The target, a Fusarium protein encoded on chromosome 4: MVSAIPRRHDTRTPEKPRKLSNPRLKGDKLIVRLKLRPSILAQFPTKTKPLEKKPTTKPLIREHNAHQLQFLDQLISEQSTELNRLNQERSITMQNIENYERVCSMHLDTLHRSLADACDLGMTSCELKDGDGDSTRLLKDDIQQMRQGVQNWSRILMEAKQDLASKKHQITMIATSLKTLEEERQQLSQWM

The starting design, a 63-residue minibinder: MRDLDEAFRRFVRELRELQAELERLRRSGSDDPAVALRIRIVRRRILRLFQRFGPFMMEASAR

Structure prediction before any mutation:
Amino acid sequence: MVSAIPRRHDTRTPEKPRKLSNPRLKGDKLIVRLKLRPSILAQFPTKTKPLEKKPTTKPLIREHNAHQLQFLDQLISEQSTELNRLNQERSITMQNIENYERVCSMHLDTLHRSLADACDLGMTSCELKDGDGDSTRLLKDDIQQMRQGVQNWSRILMEAKQDLASKKHQITMIATSLKTLEEERQQLSQWM
Amino acid sequence: MRDLDEAFRRFVRELRELQAELERLRRSGSDDPAVALRIRIVRRRILRLFQRFGPFMMEASAR
């Protein structure tokens, strides 16, 4: 399978999924808690009307919004890459499940044919052949090994289906997060 | 993924050949003890085929 899409292992970007931006906290705490960017504007007591004439605040807000947009674009890119990786893994797992289902079906069919043979022999040969204790034991042993094989393959199939369910859940969570991030990016770009 | 598909196709082909031989033996003499022994031999070959293919599939999937 093609895995040419490199996974992004560089996730040291800020982990603020609900908040924009990753400003620092100490002396920058005002900036970081200002991930709620409209609240930054509320910090300026705008009720003093001369404050509207201060051009210095507009360049700072523009520069802050540009940094927030860059953060959103990076986060969107990282989550888009992860979503693609998960979709590829889901496709591989679905294909494996199809193969495992075929093996399970063929193994079960083989077991059922052997059980039918045992039933026929048990009804006609067990009472008639004095030495059949060994033949019956060998067939019973073969059937028990087949049952164990069916159980093993059923477990493999069940585990693959559980993995698929986990992948589907992860895909849903990332897709929802991407939708939210893209909406935030659109809103931020409109305020610029 | 192509390698896994080829291995699966080889497995299915070999299994079908053994099943076809088993069916021929069942038709040729259901009460003959020699035929019953050969039927058991073919069943055990089918069982070993499933046993050998299982670990191969698990290793390929883990990659």

The site is a helical surface of the target, with hydrophobic residues such as Val103, Met106, Leu139, Met146 and Trp153 set among charged ones such as Arg113, Asp117 and Asp142. The binder meets it with two helices. Below, residues numbered up to 63 are the binder's, and higher numbers are the target's. All structures and binding effects described here are computed rather than measured.

The first round combines Phe11→His, Arg44→Tyr and Leu47→Ile, and predicted affinity is lower than for the starting design. Phe11, in helix 1, originally packs against Val103 and Met106. In helix 2, Arg44 forms a salt bridge with Asp142, and Leu47 rests on Gln145 and Met146. The variant has no reliable placement, and the loss cannot be assigned to any one mutation.

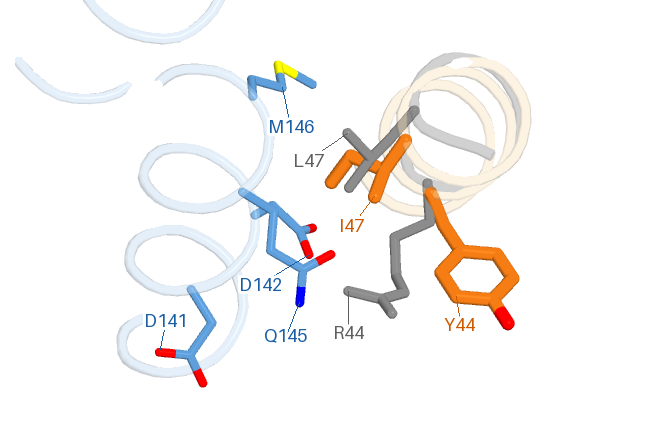
Leu47→Ile and Arg44→Tyr near Asp142, Gln145 and Met146, with old side chains in gray, new ones in orange and target residues in blue. Dashes in these pictures mark polar contacts in a single prediction; the description keeps to bonds found in a majority of the models.

In the Arg26→Lys variant, the binder's predicted hold on the target is stronger. Arg26, in helix 1, pairs with Asp117 but also lies close to the positive Arg113. Lysine keeps the salt bridge without that close approach, so relief of repulsion is the likely benefit, although Arg43 loses its contact with Met146. This variant becomes the current lead.

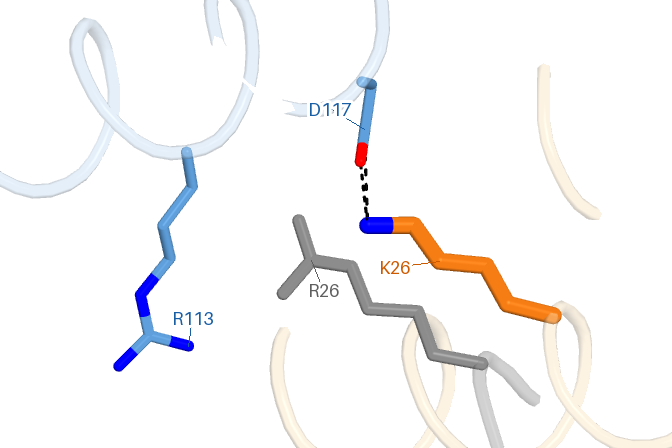
Arg26→Lys with the target's Arg113 and Asp117.

Introduced into the current lead, Phe11→Thr produces a large loss in predicted binding. No dependable pose remains. Threonine is small and polar, and probably cannot cover Val103 and Met106 as the phenyl ring does.

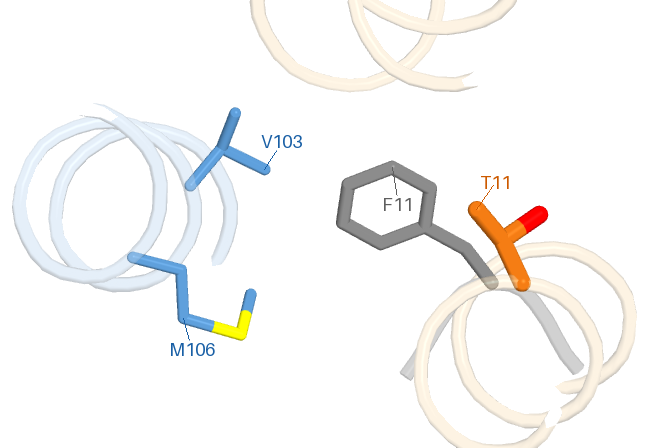
Phe11→Thr near Val103 and Met106, with the variant laid onto the earlier design's pose.

The modeled complex suggests that Phe11→Tyr greatly loosens binding. The ring is retained, yet the binder's position again becomes uncertain. Together with the threonine result, this suggests that the patch at Val103 and Met106 needs a partner that is both large and fully nonpolar.

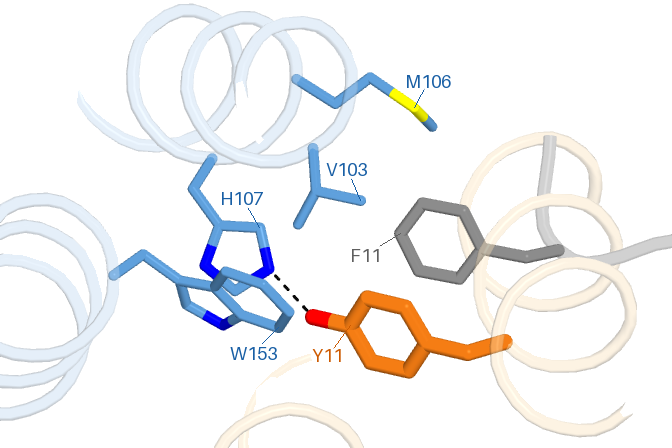
Phe11→Tyr with Val103, Met106, His107 and Trp153.

The double mutant Val12→Gly, Ser61→Ala is predicted to be strongly affinity-reducing. It removes the side chain that packs on Met106 and the hydroxyl that hydrogen-bonds to Tyr100, and it fails to dock convincingly. Glycine may also destabilize helix 1, but this round does not separate the two mutations.

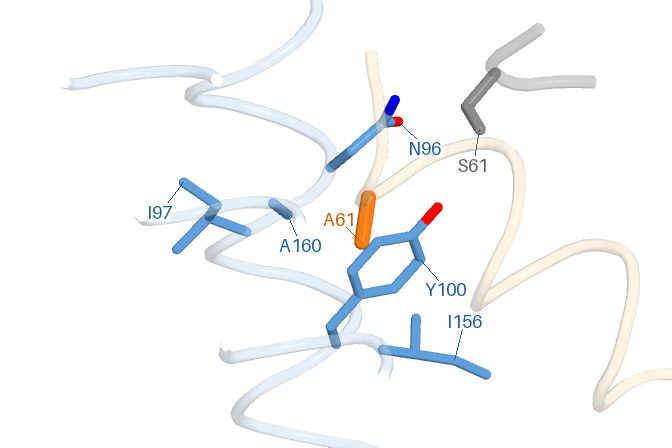
Ser61→Ala near Asn96, Tyr100 and Ile156, with the variant laid onto the earlier design's pose.

The variant carrying Phe11→Tyr and Ile46→Tyr has far lower predicted affinity than the current lead. Ile46, in helix 2, only grazes Thr110, and enlarging it does not restore a credible pose. Since Phe11→Tyr is so costly alone, little can be inferred about position 46.

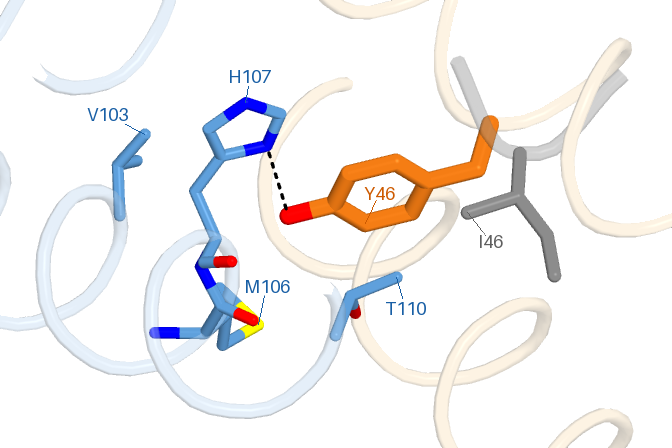
Ile46→Tyr with Val103, Met106, His107 and Thr110.

With Arg44→Ser and Met57→Ile, the computed hold is much weaker. Serine cannot replace the salt bridge to Asp142, and branched isoleucine may fit poorly where flexible Met57, late in helix 2, lies against Asn99, Tyr100 and Trp153. Either could explain why no clear binding mode emerges.

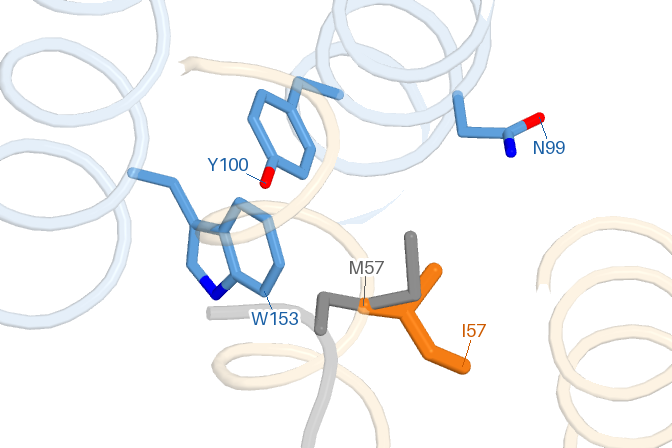
Met57→Ile near Asn99, Tyr100 and Trp153, with the variant laid onto the earlier design's pose.

Introduced together, Arg43→Ile, Gly54→Ser and Ala60→Val produce a large gain in predicted binding. All lie in helix 2. Ile43 gives up arginine's salt bridge with Asp117, packing against that residue while staying on Leu139. Gly54 had brushed Trp153, but neither Ser54 nor Val60 makes a lasting contact.

The binder also shifts: Ile39 now meets Leu121, Arg40 meets Met123 and Arg44 meets Leu138, while Phe8 leaves Val103 and Met106, and Val12 leaves Met106. Better hydrophobic packing around the start of helix 2 is a plausible cause, though no single mutation can be credited. All three are carried forward.

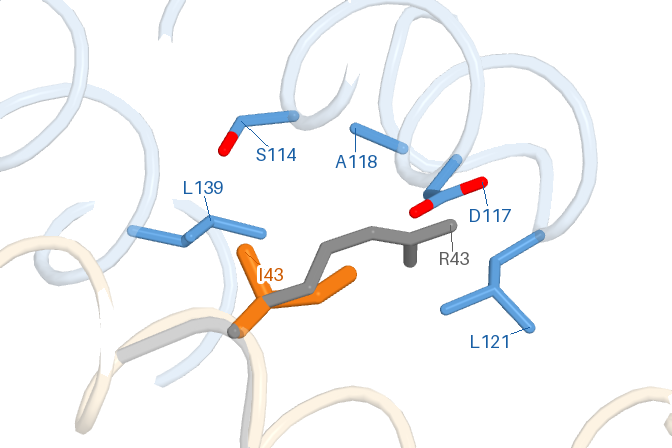
Arg43→Ile with Ser114, Asp117, Leu121 and Leu139, the old binder laid onto the new pose.

Modeling suggests that Leu22→Ile, Phe50→Leu and Ala62→Phe together greatly loosen binding. Leu22 just reaches Asp117, and Ala62, near the binder's end, touches Tyr100. Phe50 sits centrally, spanning Met106, His107, Thr110 and Met146. Shrinking that ring is a natural suspect, but the variant's placement is too uncertain to tell.

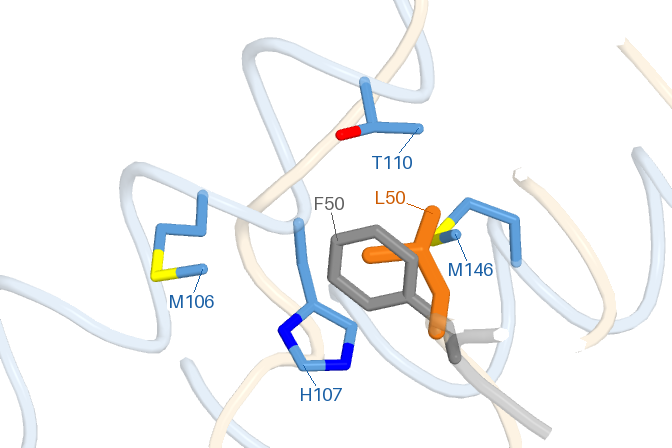
Phe50→Leu near Met106, His107, Thr110 and Met146, with the variant laid onto the earlier design's pose.

The combination Gln19→Glu, Ala34→Asp and Arg40→Phe is classed by prediction as strongly affinity-reducing. In helix 1, Glu19 turns a faint contact with Thr110 and Arg113 into a salt bridge with Arg113. In helix 2, Asp34 stays off the target, Phe40 adds Ser135 and Leu139 to the existing Met123 contact, and Ser54 gains a hydrogen bond to Trp153. However, Ile43 and Arg44 lose Leu139, and Lys26 stops packing on Asp117. The new ring may displace its neighbors, trading established contacts for less useful ones.

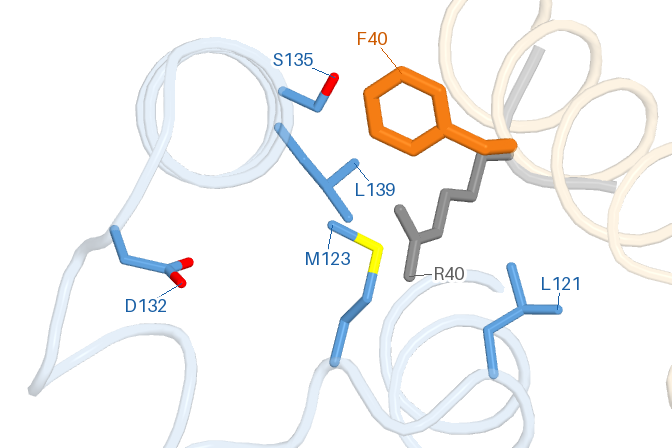
Arg40→Phe with Leu121, Met123, Ser135 and Leu139.

For Gln19→Glu with Ile43→Phe and Gln51→Ile, predicted affinity is far below that of the current lead. Phenylalanine may be too bulky for the space by Asp117 and Leu139, and isoleucine cannot make the hydrogen bonds that Gln51, in helix 2, forms with Asp142 and Gln145. Without a trustworthy pose, these remain conjectures.

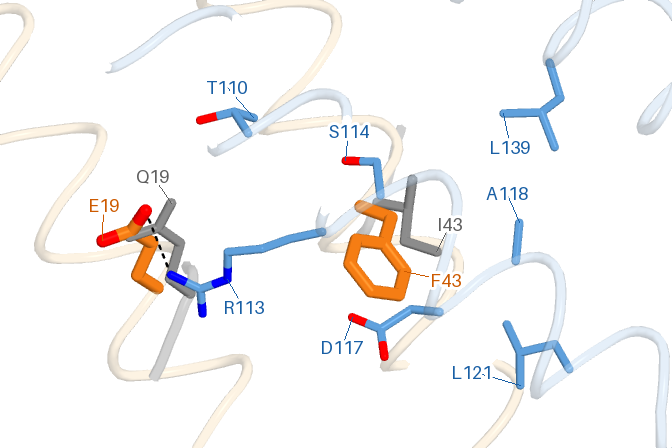
Ile43→Phe and Gln19→Glu with Arg113, Asp117, Leu121 and Leu139.

In the variant with Phe11→Thr and Gln51→Met, the expected hold is much weaker. It gives up the ring on Met106 and the amide that binds Asp142 and Gln145, and it finds no definite seat. Phe11→Thr was very costly on an earlier lead and could account for the whole loss.

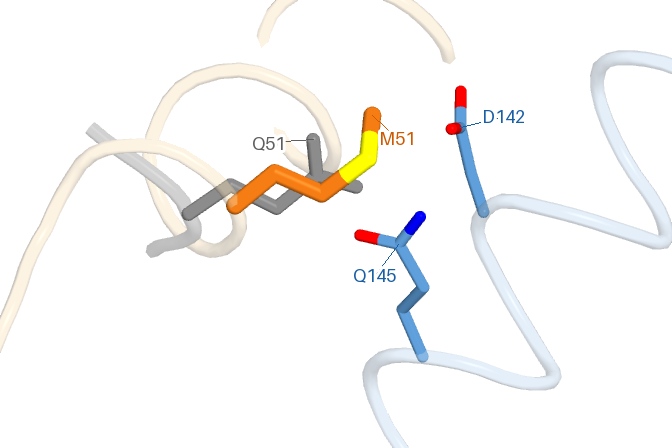
Gln51→Met near Asp142 and Gln145, with the variant laid onto the earlier design's pose.

Added to the current lead, Ile43→Ser and Arg44→Phe produce a large predicted loss of binding. Serine offers little surface to Asp117 and Leu139. Phenylalanine might cover Leu138 and Leu139 as Arg44 does, but cannot pair with Asp142. The docking is unreliable, leaving each mutation's share unknown.

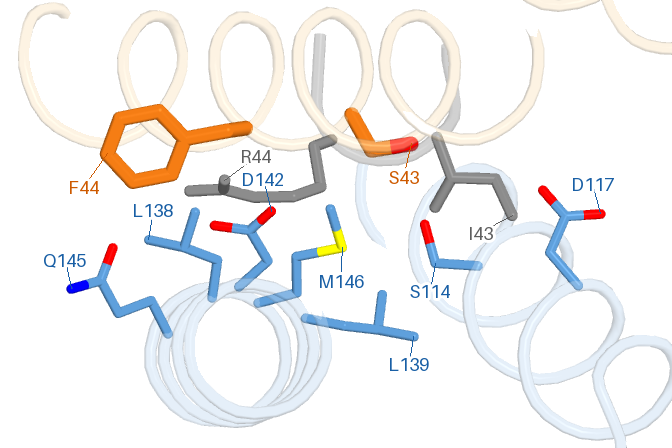
Ile43→Ser and Arg44→Phe with Asp117, Leu138, Leu139 and Asp142.

The model suggests that Ser30→Ala leaves binding about the same. In the loop between the helices, either residue only skims Leu121, so the hydroxyl appears to matter little. The mutation is not kept.

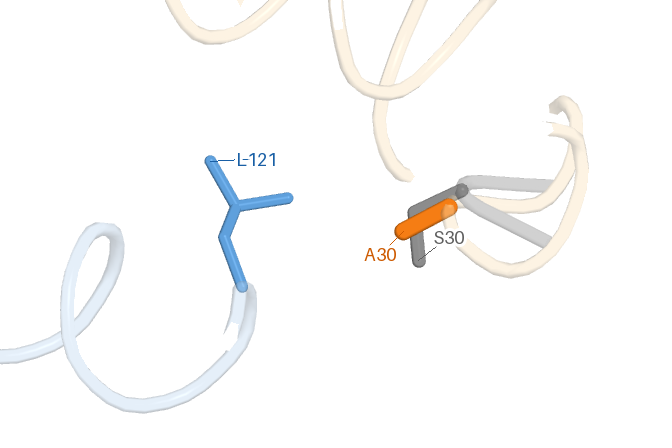
Ser30→Ala beside the target's Leu121.

The single mutant Gln19→Arg is computed to be strongly affinity-reducing. A side chain that lightly touches Thr110 and Arg113 becomes longer and positive, and the pose becomes doubtful. Repulsion from Arg113 may contribute in this setting, though no contacts are available to confirm it.

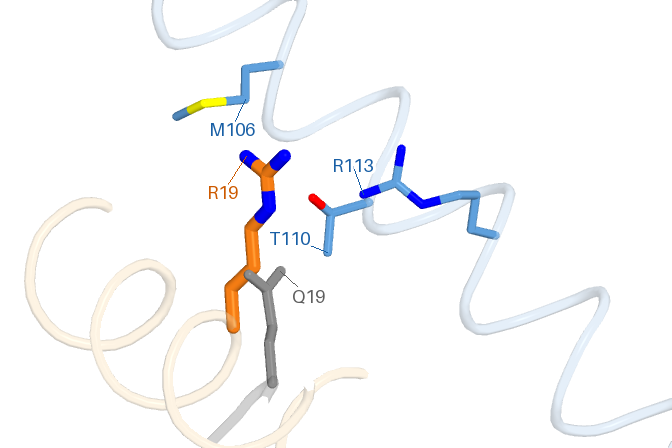
Gln19→Arg with Met106, Thr110 and Arg113.

The variant with Leu37→Glu and Ser61→Ala has higher predicted affinity than the current lead. Leu37, early in helix 2, has no stable partner, whereas glutamate hydrogen-bonds to Ser135. Ala61 keeps serine's packing on Tyr100 but not the backbone hydrogen bond with Asn99, and Arg40 leaves Met123. The new polar contact may drive the gain, although it is not tested alone. Ser61→Ala is evidently tolerable here, which casts suspicion on Val12→Gly in the earlier pairing. Both mutations join the lead.

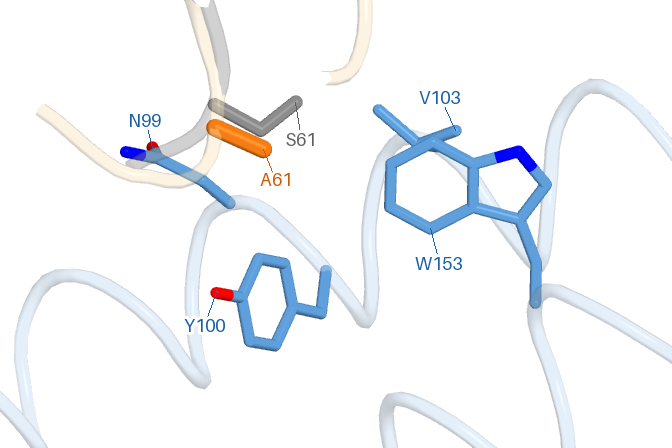
Ser61→Ala with Asn99, Tyr100, Val103 and Trp153.

With Gln19→Arg, Ala36→Arg and Gln51→Met, the predicted hold is essentially unchanged. Arg19 now packs on Arg113 despite their like charges, pairs with Asp109 and hydrogen-bonds to Thr110, so its earlier penalty seems to depend on context. Arg36, in helix 2, turns a slight touch on Leu121 into packing and a hydrogen bond to its backbone. Met51 lies against Asp142 and Gln145 without glutamine's hydrogen bonds. Elsewhere, Arg48 reaches Asp142 and Ser54 bonds to Trp153, while Lys26 loses its packing on Asp117. Gains and losses may cancel, and the lead stays as it was.

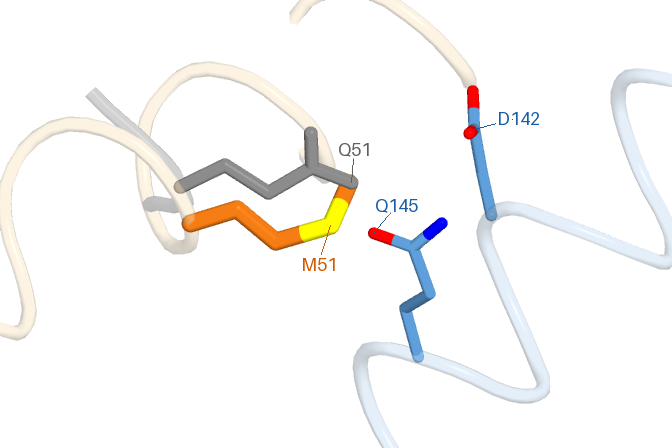
Gln51→Met with the target's Asp142 and Gln145.

The best design overall carries Arg26→Lys, Leu37→Glu, Arg43→Ile, Gly54→Ser, Ala60→Val and Ser61→Ala. It is predicted to bind far better than the starting design, with a confidently modeled interface.

Its sequence: MRDLDEAFRRFVRELRELQAELERLKRSGSDDPAVAERIRIVIRRILRLFQRFSPFMMEVAAR

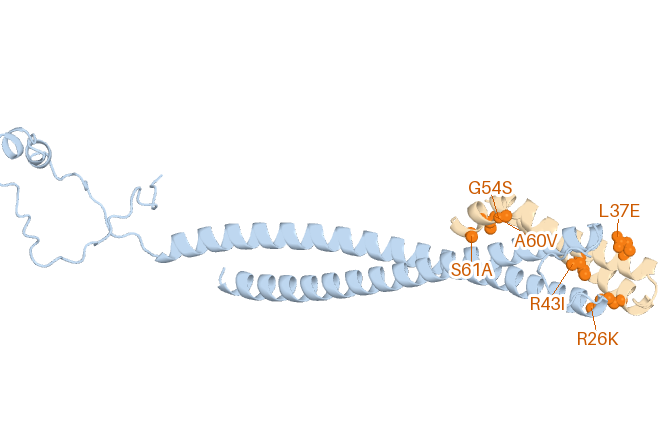
The final complex, with the target in pale blue, the binder in pale orange and side chains that differ from the start as orange spheres.

For this target, the predictions favor a long, mostly hydrophobic face on helix 2. Ile39 covers Leu121, a medium aliphatic residue at position 43 meets Asp117 and Leu139, Leu47 lies on Ile143 and Met146, and Phe50 spans Met106, His107, Thr110 and Met146. Met57 and Met58 rest on Trp153, with a small residue at position 61 against Tyr100. Helix 1 adds Phe8 and Phe11 on Met106, and the evidence for keeping phenylalanine is clearest at position 11.

Around this core, the predictions favor lysine at 26 for Asp117, arginine at 44 for Asp142 and, more tentatively, glutamate at 37 for Ser135 and glutamine at 51 for Asp142 and Gln145. They argue against smaller or more polar residues at 11, and against arginine at 26, where it approaches Arg113. A charge at 19 brings no predicted benefit in any variant tried. Glycine at 12, an aromatic ring at 40, serine or phenylalanine at 43, and replacements of Arg44, Leu47, Phe50 or Met57 also warrant caution, though each was tried only alongside other mutations.